Designing a nanobody against a bacterial SWIM-type domain-containing protein

Target sequence: MDLPIVVSMNPMLYTDRSGQKWAVSGEHWVEVPDALTLDEVGKYMIVEQRETPAVSRDVRSWQVQGSKGNTYTVTDNGGTWTCTCPGFGWRRKCKHVEAQKNESR

Starting nanobody, numbered sequentially along the chain: QVQLQESGGGLVQAGGSLRLSCATSTHLSSDYIVAWFRQAPGKEREFVAVLWLGGGTTDYANSVKNRFTISRDNAKNTVYLQMNSLKPEDTAVYYCAAVNRRGLRVISRSDYNWGQGTQVTVSS

All structures and binding outcomes here are predictions drawn from modelled interfaces, not measurements.

1. The binder's Leu104, in CDR3, only grazes the target's Trp22 and Glu31. Would lysine in its place disrupt binding? No, predicted binding looks undisturbed. Lysine stays just as peripheral, so this side chain probably matters little. A salt bridge appears elsewhere, between binder Glu44 and target Arg50, without evident benefit. The starting sequence remains the working design.

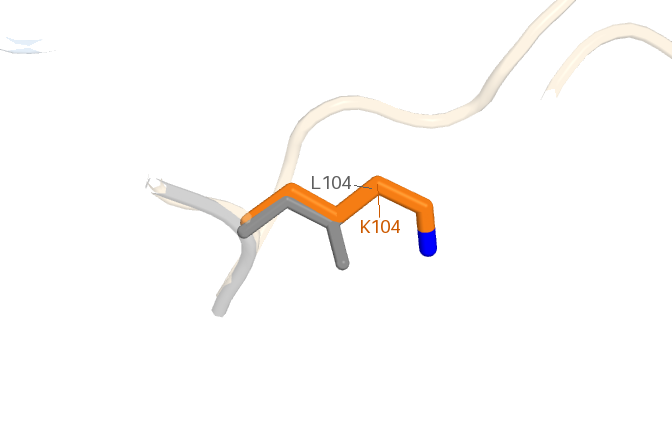
Lysine in place of Leu104, with no target residue near enough to draw; close-ups show old side chains in gray, new ones in orange and target residues in blue. The close-ups each come from a single predicted structure, whose polar contacts are dashed; only those that persist from model to model count as bonds in the text.

2. Tyr112, in CDR3, rests against the target's Glu27 and hydrogen-bonds to its backbone. Is there any binding benefit from leucine here? None: it is a severe predicted liability and is dropped. The variant cannot be placed reliably on the target. Leucine has neither the ring nor the hydroxyl, and losing them may remove an anchor.

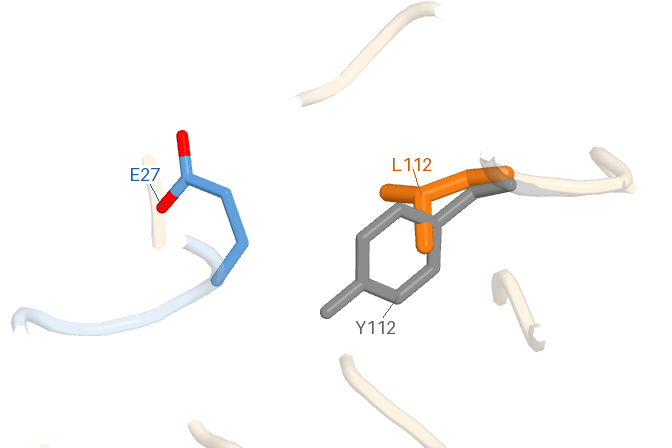
Leucine in place of Tyr112, overlaid on the earlier pose beside target Glu27.

3. Ser108, also in CDR3, lies against the target's Met1. Does asparagine in its place leave binding intact? Yes, predicted binding is essentially untouched. Asparagine hydrogen-bonds to target His28, and binder Val50 meets target Gly26. The new bond may merely replace bonds to water, and serine stays.

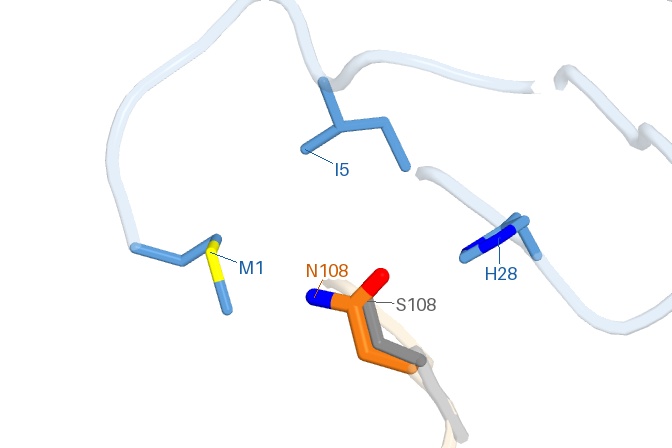
Asparagine in place of Ser108, with target Met1, Ile5 and His28.

4. Thr57, in CDR2, touches the target's Tyr14, while Leu104 skims Trp22 and Glu31. True or false: leucine in place of Thr57, together with phenylalanine in place of Leu104, would favor binding? True, by prediction, and both mutations enter the working design. The pose shifts, and Leu57 spreads across target Met12, Tyr14, Val24 and Trp29, while Phe104 stays marginal. Binder Val50 and Trp52 gain contact with target Gly26 and Asp16 respectively, and binder Arg105 loses its packing against Glu31. Leucine plausibly suits that hydrophobic patch, but this variant cannot separate the two mutations.

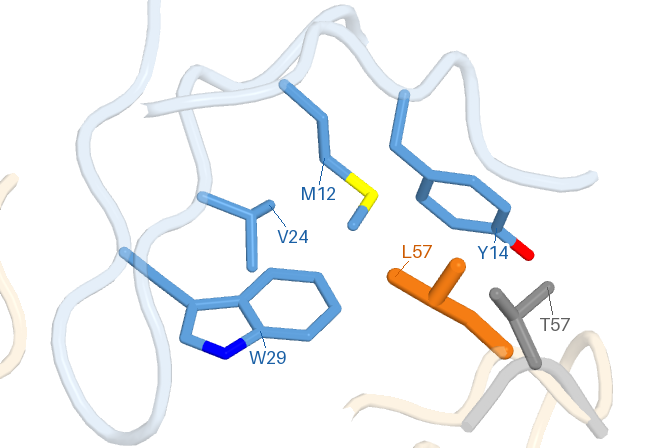
Leucine in place of Thr57, with the old binder overlaid on the new pose, by target Met12, Tyr14, Val24 and Trp29.

5. Ser108 now makes only glancing contact with the target's Met1, Ile5 and His28. Does valine there hurt or help? It helps predicted binding and is carried forward. The pose shifts again, and valine settles against Met1 and His28. A compact nonpolar side chain seems to fill this space better than serine does.

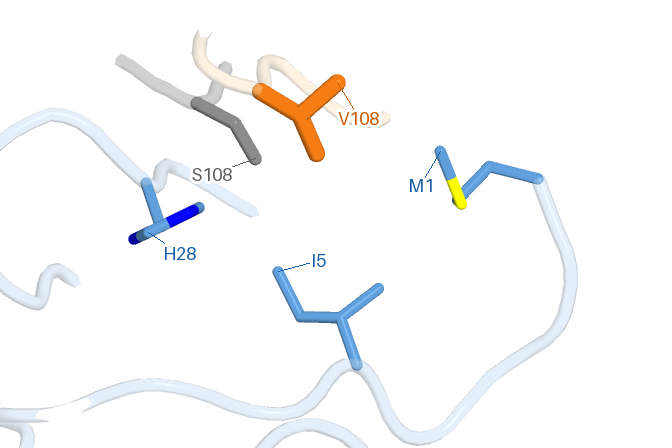
Valine in place of Ser108, with target Met1, Ile5 and His28.

6. Arg101, in CDR3, leans on the target's Trp22 in the working design. Would valine in its place disrupt binding? No, it enhances predicted binding and is kept. Valine holds the Trp22 contact, while the binder's neighboring Arg102 gains a salt bridge to target Asp16 and a hydrogen bond to Ser18. Binder Asp59 also bonds to the backbone of target Gly26. Perhaps valine supplies the nonpolar surface that Trp22 needs and leaves Arg102 room to pair with the acid.

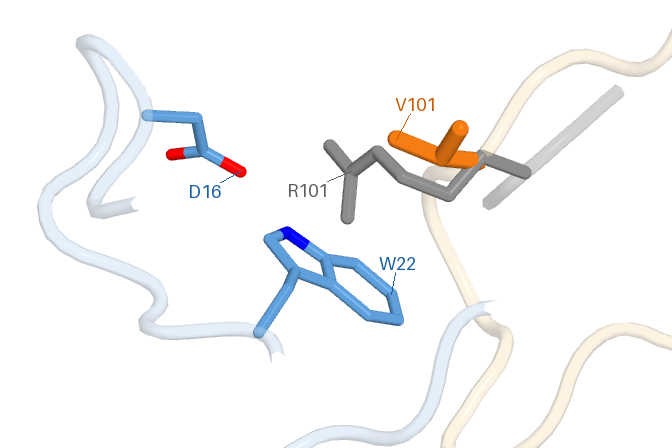
Valine in place of Arg101, with target Asp16 and Trp22.

7. Val108 sits against the target's Met1 and His28. Is anything gained from tryptophan in its place? No, predicted binding is far worse, so valine stays. Tryptophan touches target Ile5 instead of either former partner. Its large ring system is probably too bulky for the space that valine fills.

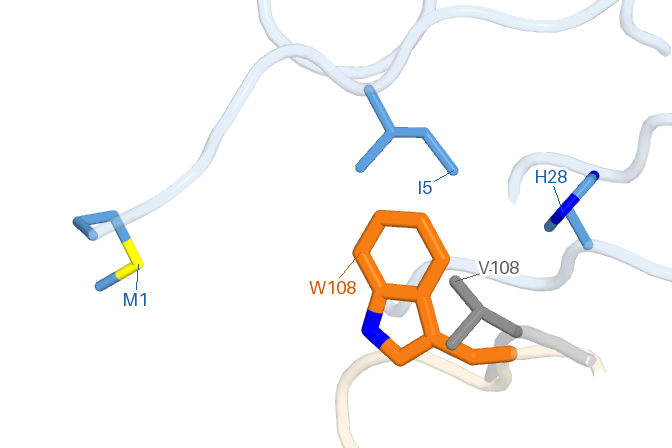
Tryptophan in place of Val108, with target Met1, Ile5 and His28.

8. Val101 contacts the target's Trp22. Does aspartate there leave binding intact? No, it badly impairs predicted binding and is discarded. Aspartate finds no lasting partner. Binder Trp52 picks up Trp22 but loses its hydrogen bond to target Tyr14, and the Asp59–Gly26 and Arg102–Asp16 links between binder and target also go. A short, negative side chain likely suits neither the aromatic ring nor the nearby target Asp16, whereas arginine and valine both offer nonpolar surface.

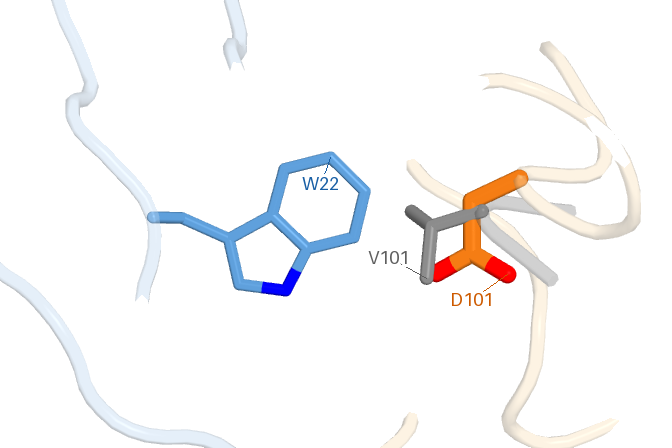
Aspartate in place of Val101, with target Trp22.

9. Trp52, in CDR2, touches the target's Tyr14, Asp16 and Trp29 and hydrogen-bonds to Tyr14, while Tyr112 holds Glu27. True or false: tyrosine in place of Trp52, with arginine in place of Tyr112, would favor binding? False; the pair is predicted to disfavor it strongly, and neither is kept. No dependable binding arrangement emerges. Given the leucine result at position 112, losing that tyrosine is a reasonable suspect, but the effect of Tyr52 alone is unknown.

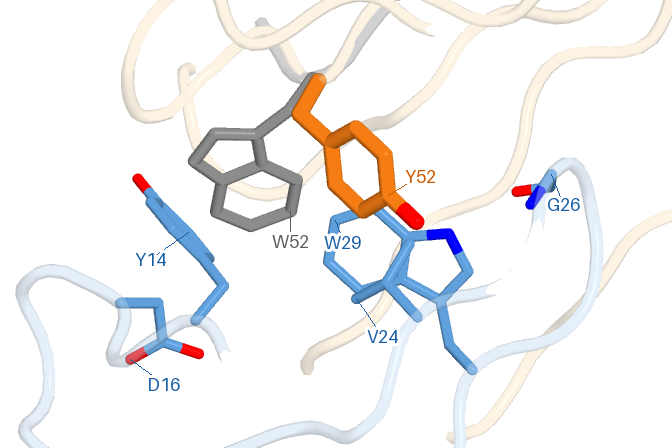
Tyrosine in place of Trp52, overlaid on the earlier pose, with target Tyr14, Asp16, Val24, Gly26 and Trp29.

10. Asp59, in CDR2, touches the target's Met12 and bonds to the Gly26 backbone, and Val108 meets Met1 and His28. Do histidine in place of Asp59 and leucine in place of Val108 together hurt or help? They hurt predicted binding, and both are set aside. His59 keeps aspartate's contacts and adds target Met9 and Ser25, but Leu108 only brushes Ile5 and His28. A poorer fit at 108 would agree with the tryptophan result, though either mutation could be responsible.

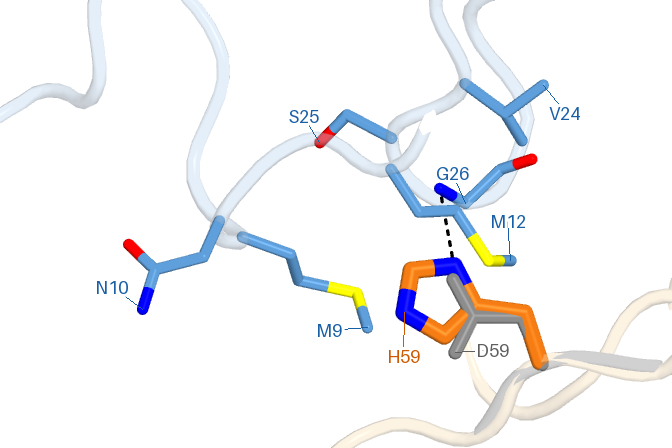
Histidine in place of Asp59, with the old binder overlaid on the new pose, by target Met9, Asn10, Met12, Val24, Ser25 and Gly26.

11. Trp52 still hydrogen-bonds to the target's Tyr14 and lies against Tyr14, Asp16 and Trp29. Would leucine in its place disrupt binding? No, predicted binding improves, and leucine joins the working design. It keeps contact with both aromatic rings but gives up Asp16 and the hydrogen bond. Meanwhile binder Leu57 lies against target Val24, and Asp59 against Gly26. The smaller side chain may let CDR2 sit more snugly.

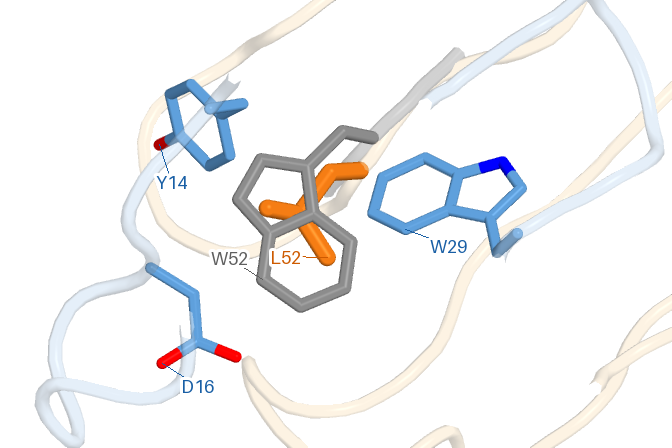
Leucine in place of Trp52, with target Tyr14, Asp16 and Trp29.

12. Tyr112 continues to cover the target's Glu27 and bond to its backbone. Does threonine there bring any benefit? None; predicted binding falls sharply, and tyrosine stays. The modelling yields no trustworthy complex. Threonine has a hydroxyl, but on a much shorter side chain, which suggests that tyrosine's reach or ring is needed.

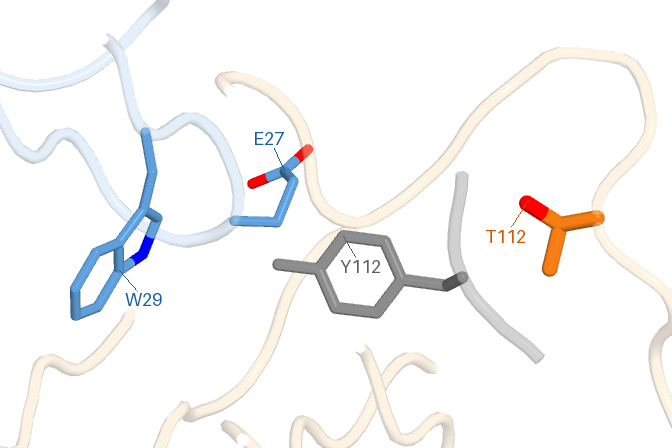
Threonine in place of Tyr112, overlaid on the earlier pose, with target Glu27 and Trp29.

13. Ser30, in CDR1, is only just within reach of the target's Arg17. Does threonine in its place leave binding intact? Yes, the prediction hardly moves, and the working design is unchanged. Threonine makes the same faint contact, so its extra methyl group probably has little to press against.

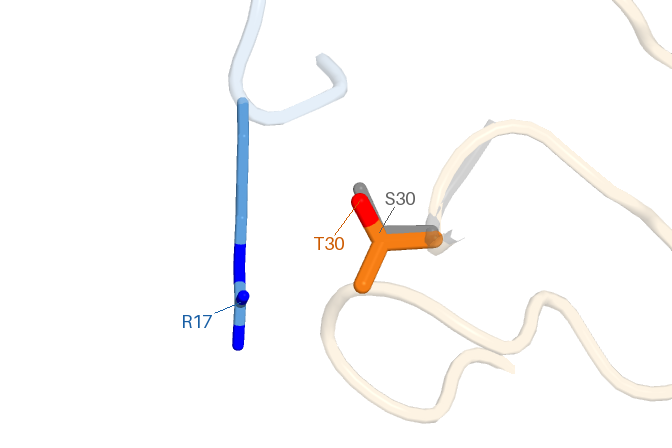
Threonine in place of Ser30, with target Arg17.

14. Asp59 now touches the target's Met12 and Gly26 and bonds to the Gly26 backbone. True or false: methionine there would favor binding? False; predicted binding is about the same, and aspartate is retained. Methionine lies along target Met9, Met12, Val24 and Ser25, but the hydrogen bond goes and binder Leu57 loses Val24. The gains and losses appear to cancel.

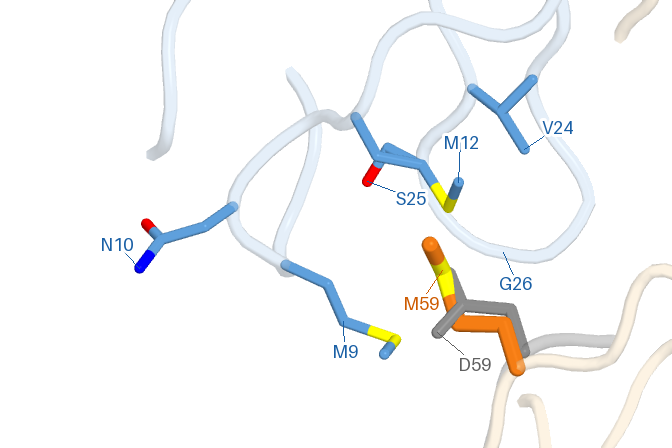
Methionine in place of Asp59, with target Met9, Asn10, Met12, Val24, Ser25 and Gly26.

15. Gly54, in CDR2, passes lightly by the target's Tyr14 and Arg17. Does leucine in its place hurt or help? It hurts predicted binding and is not adopted. Leucine does reach Arg17, but binder Leu57 loses target Val24 and Asp59 loses its packing against Gly26. Adding a side chain may push the loop away from more useful contacts.

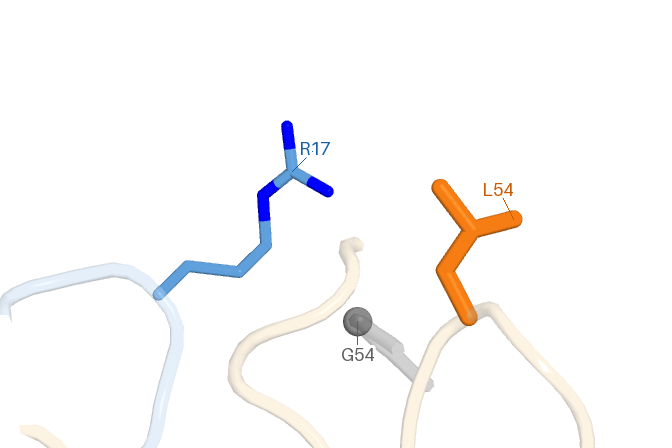
Leucine in place of Gly54, with target Arg17.

16. The adjacent Gly55 likewise only skirts the target's Tyr14 and Arg17. Would proline there disrupt binding? Yes, predicted binding weakens, so glycine remains. Proline meets Tyr14, and binder Ser30 bonds to Arg17, but Leu57 comes away from target Val24 and Trp29, and Asp59 from Met12. Proline restricts the backbone and probably reshapes the loop at its neighbors' expense.

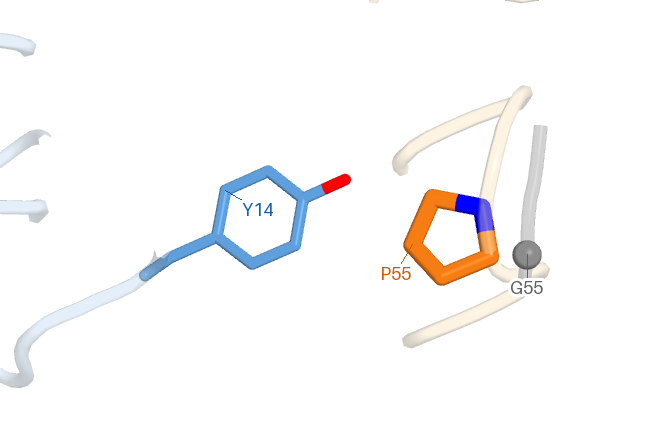
Proline in place of Gly55, with the old binder overlaid on the new pose, by target Tyr14.

17. Phe104 hydrogen-bonds through its backbone to the target's Gln20. Is there any benefit in returning to leucine? No predicted benefit and no harm, so phenylalanine stays. Leucine makes the same bond, which needs no particular side chain. This suggests that Leu57 supplied the gain in variant 4, although the design has changed since then.

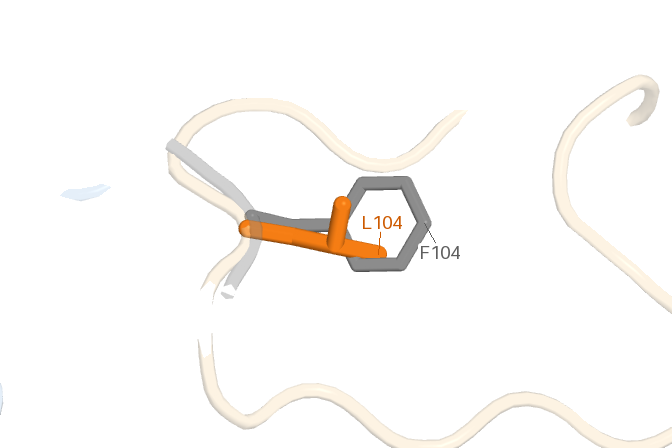
Leucine in place of Phe104, with no target residue near enough to draw.

The best design overall is variant 11, which carries Leu52, Leu57, Val101, Phe104 and Val108. It is predicted to bind far better than the starting nanobody, with a confidently modelled interface.

Final sequence: QVQLQESGGGLVQAGGSLRLSCATSTHLSSDYIVAWFRQAPGKEREFVAVLLLGGGLTDYANSVKNRFTISRDNAKNTVYLQMNSLKPEDTAVYYCAAVNVRGFRVIVRSDYNWGQGTQVTVSS

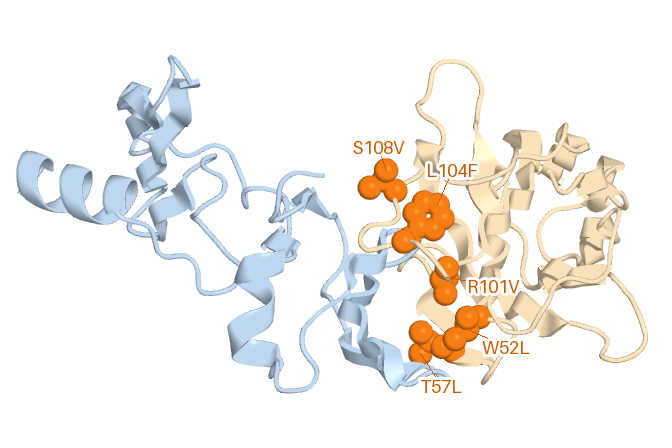
The final complex, with the target in pale blue, the binder in pale orange and side chains that differ from the start as orange spheres.

What does this target want from a binder? The predictions favor moderately sized nonpolar side chains: leucines at binder positions 52 and 57 over the target's Tyr14, Val24 and Trp29, valine at 101 against Trp22, and valine at 108 beside His28. They also favor keeping Tyr112 at target Glu27, since every variant lacking it fares far worse.

Other modelled contacts involve binder residues that were never varied. Phe37, Phe47 and Arg109 surround target Glu27, with Arg109 forming a salt bridge. Arg102 pairs with target Asp16, Arg105 and Ile107 make backbone hydrogen bonds to the target's strand at Glu31 and Trp29, and Ile33 also rests on Trp29.

Binder positions 30 and 104 tolerate the replacements tried, and 59 accepts aspartate or methionine. The predictions argue against great bulk at 108, a negative charge at 101, and leucine or proline in place of the glycines at 54 and 55 respectively. Above all, they disfavor a new contact that comes at the cost of the surrounding fit.